Mutations in a minibinder against a Flavobacteriaceae diphosphoinositol-polyphosphate diphosphatase

Starting design: DEDEKHRLKYGIIDLMAKLAGIEKEKTGKVYNDDEIEDKFEKETQNKTREELYELYKYYKKLVEQ

Target enzyme: MQTTFKNNRVIFLFMLSVVCFVPTSHAQELPFQQIESSHFHNLYKLNDNLYRSEQPSKKGMKDLESLGIQSVINFRRKPTDEQKLKGLDLELYNLPLKAGELDVDDIFTALQTIQQAEQPVLIHCWHGSDRTGAIVAASRMVFENWSKDKAIAEFTDKRFGYHKKMYPNLIPLLESLDVALLKSKLKAEL

Structure prediction before any mutation:
């Protein structure tokens, strides 16, 4: 019994819906957390291994020890921390930087110091805004694979207090970083 | 009291950096980091809380002009 199958092809032309992608702007969540202390104005945890602040007072250094921070890196051009750290179990690194003259070699040295120090590390200058902020942005790019746009958005977040008019050089510096080269050089120095 | 002095000093050096940026933009005068920090240390060293508060108000007024 042969069943003849009539192929009725009804071609439905599905109108190709042109979906106009209207880009939805999602506010980019920045993962820093302010640490509440009466001894600080600008103390933040950035990740499990890195904190940033303004110049700690002696009582502020005690708070850093109580948080389990192991190392302090001072970017100020003066030795401001040694007396404040007396009697505390914190390692001190003095790494003087000039915010108006910051360069790639300074960034490399700062990142190398963070990498080699006992962690968690607290980094600071006087404000915790300009020198510290630039090094944080570089650390986000190099250690955490952030885009330059994301790292610079964090750097310029008003909560940190970047002084753009005084230090306009810092954004071009961060935009110009060869992140792959920095990663390669830091790996070779291990 | 030491915490209030710390907050006032933080505010003073922030205002000094803002003022230096305003002057750089308006006149082209460039202050280096050491000049600002040296001036800050000289003006704030051994000051009472009340003296720091007056210094803070002075710089706030200059920035807000």
């Amino acid at each position: 019994m042969q069943t003849t199958f009539k192929n009725n092809r009804v071609i439905f032309l599905f109108m190709l819906s042109v979906v106009c992608f209207v880009p939805t702007s999602h506010a980019q969540e920045l993962p820093f957390q302010q640490i509440e202390s009466s001894h600080f104005h600008n103390l933040y945890k950035l990740n499990d291994n890195l904190y940033r602040s303004e110049q700690p007072s002696k009582k502020g250094m005690k708070d850093l020890e109580s948080l389990g921070i192991q190392s302090v890196i001072n970017f100020r051009r003066k030795p401001t921390d040694e007396q404040k750290l007396k009697g505390l179990d914190l390692e001190l690194y003095n790494l003087p930087l000039k915010a108006g003259e910051l360069d790639v070699d300074d960034i490399f040295t700062a990142l190398q110091t963070i990498q080699q120090a006992e962690q968690p590390v607290l980094i600071h200058c006087w404000h915790g805004s300009d020198r510290t902020g630039a090094i944080v942005a570089a650390s986000r790019m190099v250690f955490e694979n952030w885009s330059k746009d994301k790292a610079i958005a964090e750097f310029t977040d008003k909560r940190f207090g970047y002084h753009k008019k005084m230090y306009p050089n810092l954004i071009p510096l961060l935009e110009s970083l060869d992140v792959a080269l920095l990663k390669s050089k830091l790996k070779a120095e291990l | 009291d030491e915490d209030e002095k710390h907050r006032l000093k933080y505010g003073i050096i922030d205002l000094m950096a803002k003022l230096a940026g305003i002057e750089k933009e308006k006149t082209g005068k460039v202050y280096n980091d050491d000049e600002i920090e040296d001036k800050f240390e000289k003006e704030t060293q051994n000051k009472t809380r009340e003296e720091l508060y007056e210094l803070y108000k002075y710089y706030k007024k200059l920035v807000e002009q």

The 65-residue starting design lay across a site formed mostly by target loops. Its helix 1 ran from target H39, past W126 and H127, to M166, while helix 2 presented acidic side chains to target R76, R77, K78 and R131. All structures and outcomes here were computed, and none was measured in an assay. Each variant was compared with the template, the best design up to that point.

(1) G21→A with E23→I was annotated as affinity-reducing in the prediction. A21 rested against target K165, which glycine had only grazed, and position 23 made no steady contact in either form. Binder E25 lost its salt bridge to K165, and the I13 backbone its hydrogen bond to target H127. The pair was discarded.

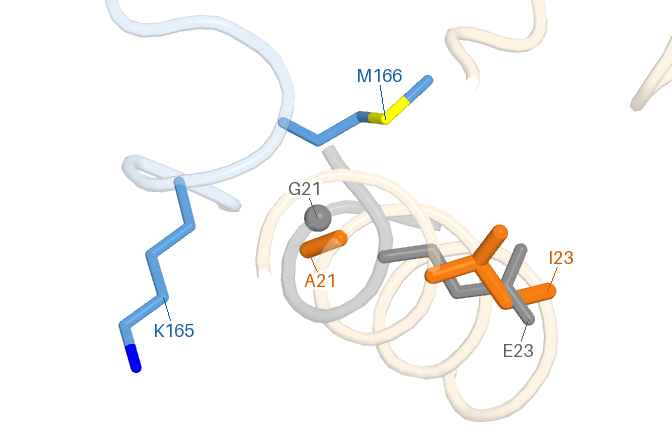
G21→A and E23→I with target K165 and M166, showing old side chains in gray, new ones in orange and target residues in blue. Only one of the repeated predictions is pictured each time, with dashes for its possible hydrogen bonds; the text counts only contacts that most of the models share.

(2) In the presence of A17→I, predicted binding appeared essentially unaffected. Isoleucine kept alanine's contact with target H163 and also reached M166, but binder H6 traded its hydrogen bond to target E54 for one to the Q55 backbone. Gains and losses may have cancelled, and the template stood.

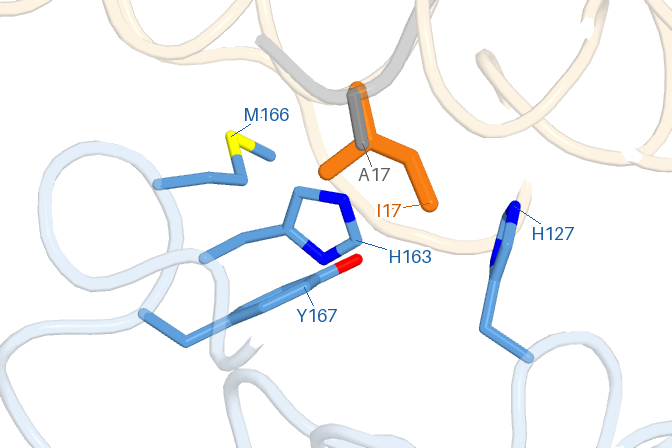
A17→I with target H127, H163, M166 and Y167.

(3) The mutant combining D14→E, M16→L and A17→E was classified as strongly affinity-reducing by computation. It could not be placed reliably on the target. D14 had hydrogen-bonded to target H163, A17 had lain against that ring, and M16 had made no steady contact. Two glutamates may have crowded the histidine, although no single mutation could be blamed.

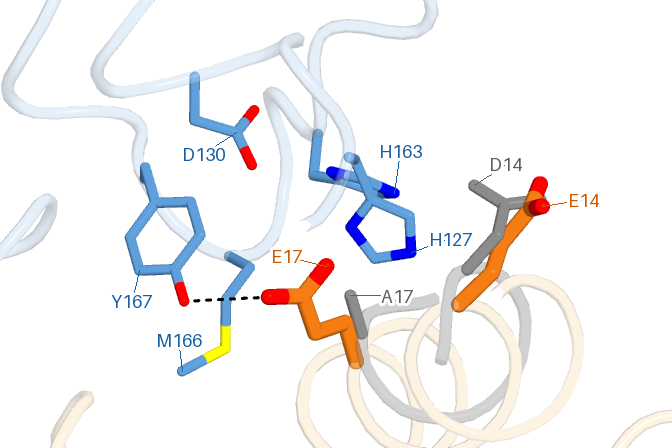
A17→E and D14→E with target H127, D130, H163, M166 and Y167.

(4) Once G21→Y, D33→Y and I36→F were introduced, the modelled interaction weakened sharply. Y21 formed a hydrogen bond with target K165. However, Y33 merely leaned on target M166 and Y167, giving up aspartate's hydrogen bonds to Y167 and the backbone of A99 and G100, and F36 lost isoleucine's contact with M166. Aromatic bulk seemed a poor substitute for that polar network.

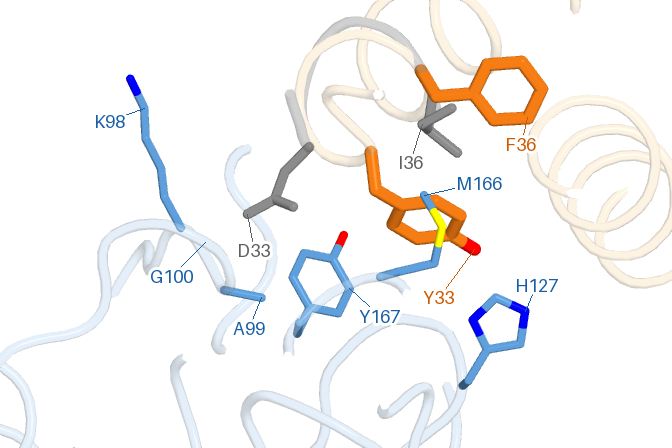
D33→Y and I36→F with target K98, A99, G100, H127, M166 and Y167.

(5) The binder received Y10→F, A17→I and G21→A, and the predicted outcome was an improvement. F10 shed tyrosine's hydrogen bond to target N42 but stayed nestled against H41, N42, E54 and H127. I17 and A21 both reached target M166, and binder K18 settled against target H163. The I13 and E25 bonds lost in variant 1 disappeared here too, so those losses alone probably did not explain that decline. Better nonpolar packing may have helped, though the individual contributions were unresolved. All three mutations entered the template.

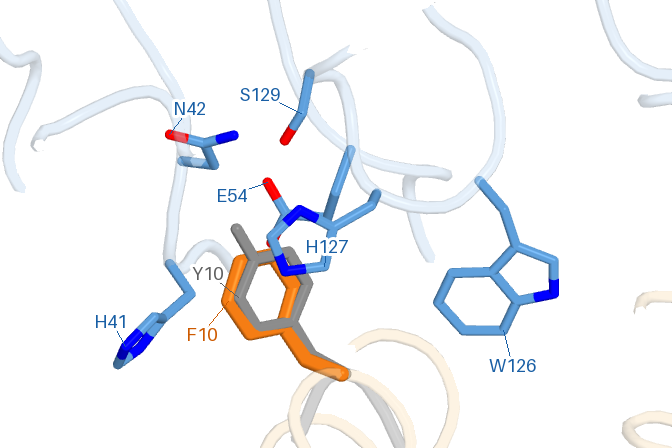
Y10→F with target H41, N42, E54, W126, H127 and S129.

(6) H6→S was annotated as strongly affinity-reducing in the model. Histidine had lain against target E54 and hydrogen-bonded to it, whereas serine only brushed S57. Serine was probably too short to reach the carboxylate, and a hydrogen bond gained between binder R7 and the target S38 backbone did not compensate.

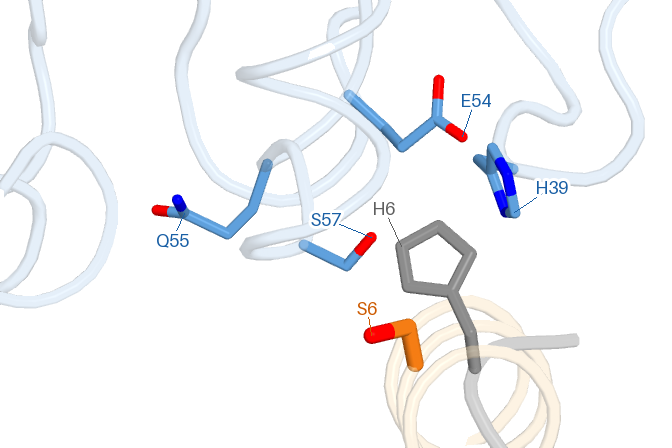
H6→S with target H39, E54, Q55 and S57.

(7) With F40→L present, predicted binding appeared enhanced. Leucine lay against target W126 as phenylalanine had, so this contact did not require an aromatic partner. Salt bridges from binder D34 and E41 to target K98 and R76, respectively, were lost, and the contacts did not explain the gain. L40 was carried forward.

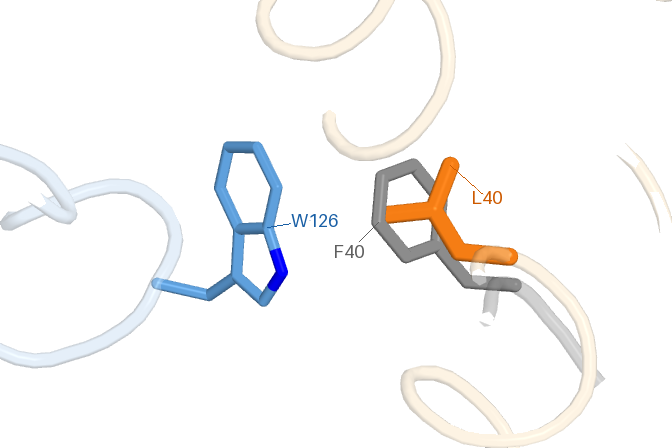
F40→L with target W126.

(8) The mutant bearing R7→A and G11→E was classified as affinity-neutral by computation. Alanine touched target H41 as arginine had, suggesting that the long, charged side chain was dispensable. Position 11 made no steady contact before or after, and the template was unchanged.

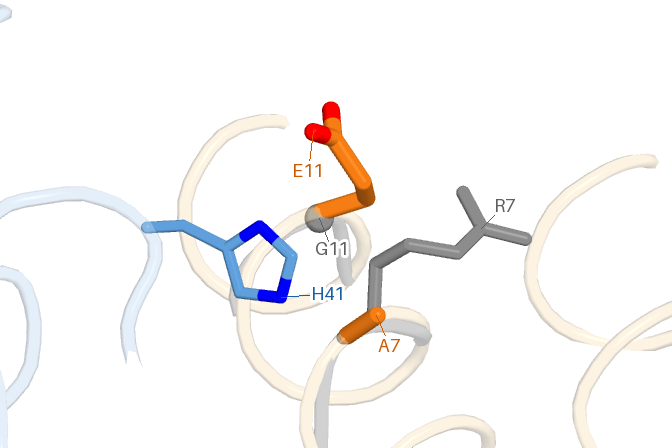
R7→A and G11→E with target H41.

(9) Once R7→A and D33→N were introduced, the predicted interaction strengthened. A7 again touched target H41. N33 preserved aspartate's hydrogen bonds to target Y167 and the A99 backbone, along with its contact with R131, and binder D38 gained a salt bridge to target R77. An amide can supply such hydrogen bonds without a charge, and variant 8 pointed toward N33 as the source of the gain, but it was never tested alone. Both mutations joined the template.

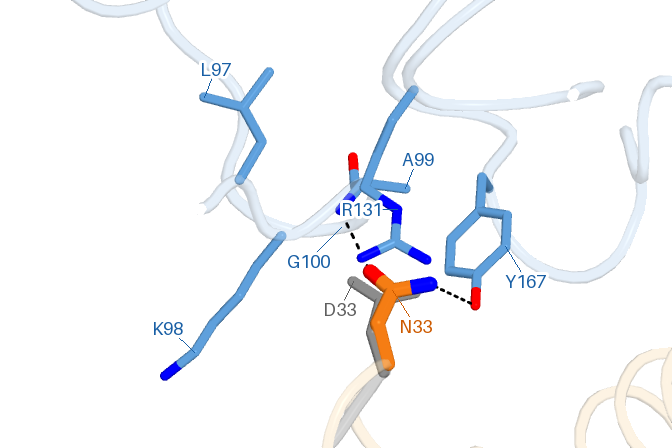
D33→N with target L97, K98, A99, G100, R131 and Y167.

(10) The changes H6→E and I17→F brought a steep decline in predicted binding. E6 only skimmed target S57, forfeiting histidine's hydrogen bonds to E54 and the H39 backbone. Like serine, glutamate failed to engage E54, which would be expected to repel it. F17 kept the contact with target H163 but exchanged M166 for H127 and Y167, and binder F10 slipped off target H41 and N42. Either mutation could have contributed.

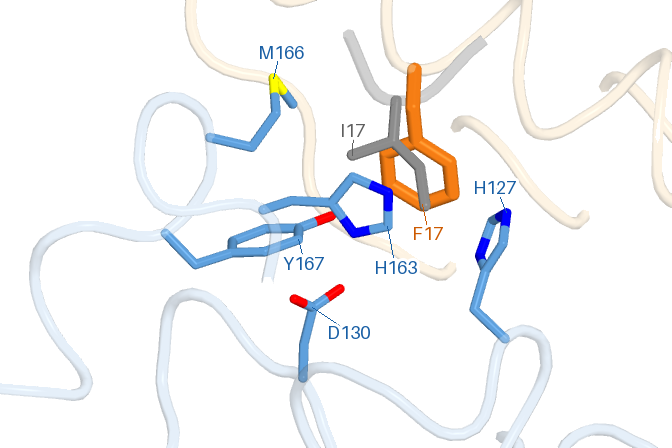
I17→F with target H127, D130, H163, M166 and Y167.

(11) F10→H with D14→H was annotated as strongly affinity-reducing in the prediction. H10 touched target E54 and W126 but left H41, N42 and H127, suggesting that a smaller, more polar ring filled this site poorly. H14 still hydrogen-bonded to target H163 but no longer rested on H127. Binder H6 also lost its bond to the target H39 backbone.

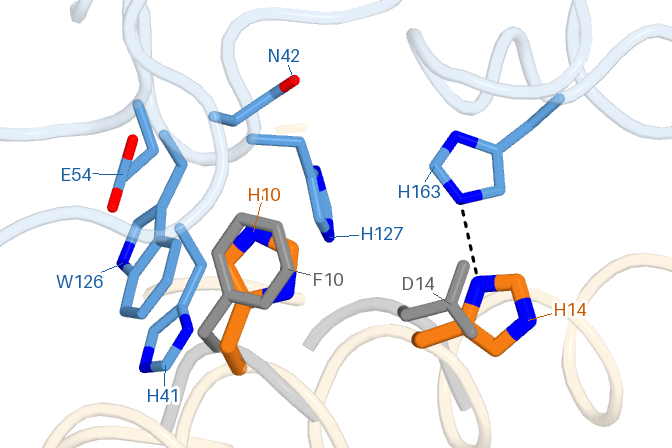
F10→H and D14→H with target H41, N42, E54, W126, H127 and H163.

(12) In the presence of K9→L, D14→E and D38→E, modelled binding appeared greatly diminished. L9 lay on target W126 as lysine had, and E14 hydrogen-bonded to target H127 as well as H163. Yet E38 lost aspartate's salt bridges to target R77 and K78, and binder F10 left target H41 and N42. The longer acids may have disturbed the fit despite conserving charge.

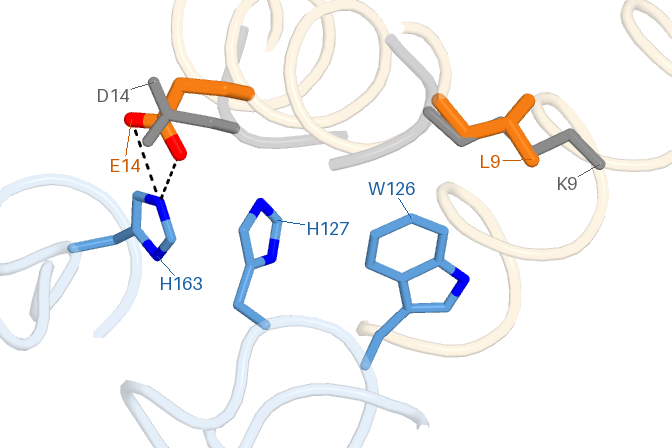
D14→E and K9→L with target W126, H127 and H163.

(13) The D14→M mutant was classified as strongly affinity-reducing by computation. Methionine lost the hydrogen bond to target H163 and bonded to H127 only through its own backbone. Binder H6 moved from target H39 and E54 toward Q55 and S57. This isolated mutation suggested that aspartate helped to hold helix 1 in register.

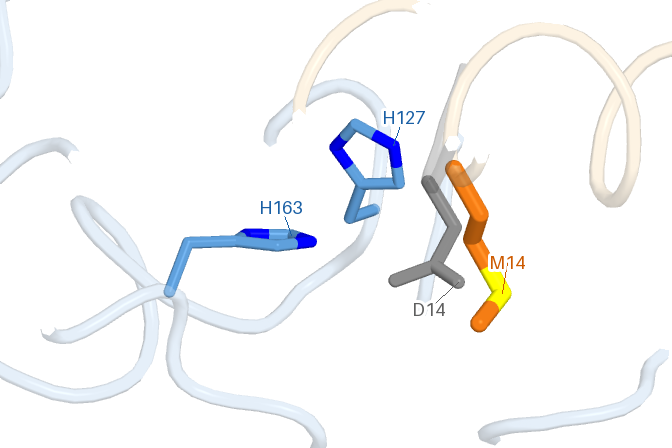
D14→M with target H127 and H163.

(14) Once K24→D and E37→K were introduced, the predicted interaction weakened drastically, and no dependable binding arrangement emerged. K24 had donated a hydrogen bond to the target M166 backbone, which aspartate would not ordinarily do. E37 had touched target W126 and formed salt bridges with R76 and R131, where lysine would probably be repelled. The two charge reversals were not tested separately.

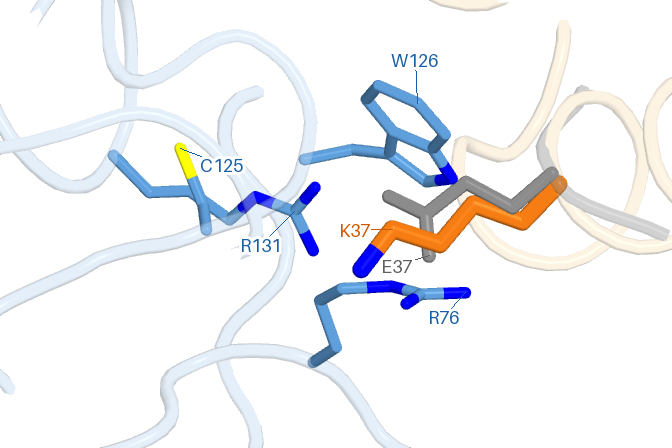
E37→K with target R76, C125, W126 and R131, the variant being overlaid on the template's pose.

(15) The binder was given D3→S and D14→S, and the computed outcome was a large decline in binding. S3 hydrogen-bonded to the target S38 backbone instead of H39. S14 bonded to target H127 instead of H163, and binder K18 also lost contact with H163. Because the glutamate and histidine variants at position 14 had fared badly even with the H163 bond intact, aspartate's length and charge may both have mattered, though accompanying mutations left this uncertain.

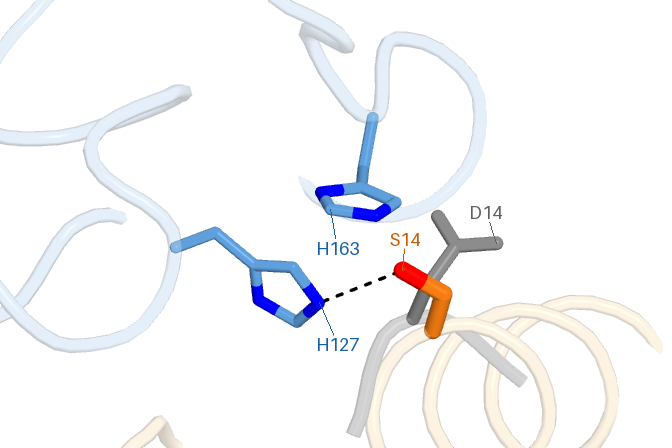
D14→S with target H127 and H163.

The best design was variant 9, carrying R7→A, Y10→F, A17→I, G21→A, D33→N and F40→L. Its interface was modelled with confidence, and its predicted binding was far better than that of the starting design.

Final design: DEDEKHALKFGIIDLMIKLAAIEKEKTGKVYNNDEIEDKLEKETQNKTREELYELYKYYKKLVEQ

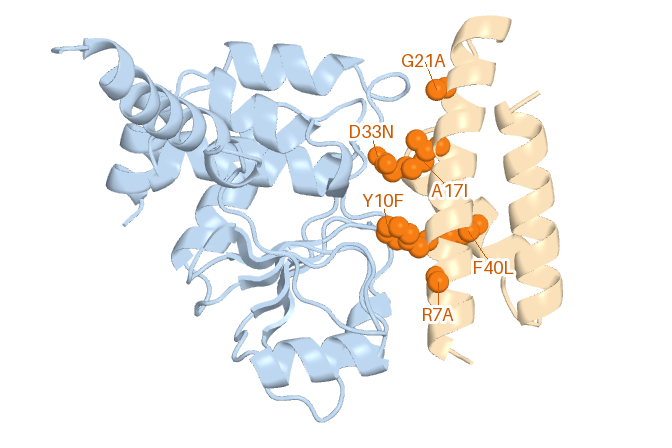
The final complex, with the target in pale blue, the binder in pale orange and side chains differing from the start as orange spheres.

For this target, the predictions favored histidine at binder position 6, facing target E54, and aspartate at 14, beside target H127 and H163. Replacing either alone was very costly. They also favored nonpolar packing, with F10 against target H41, N42, E54 and H127, I13 and L40 on target W126, and I17 and A21 near target M166. Alanine sufficed at position 7.

On helix 2, the favored arrangement was a compact polar residue at 33, bonding to target A99 and Y167, with acidic D34, E37 and D38 facing the target's basic patch of R76, R77, K78 and R131. On evidence from combined mutations only, the predictions argued against aromatic bulk at binder positions 17, 21, 33 and 36, histidine at 10, a longer acid at 38, and charge reversal at 24 or 37.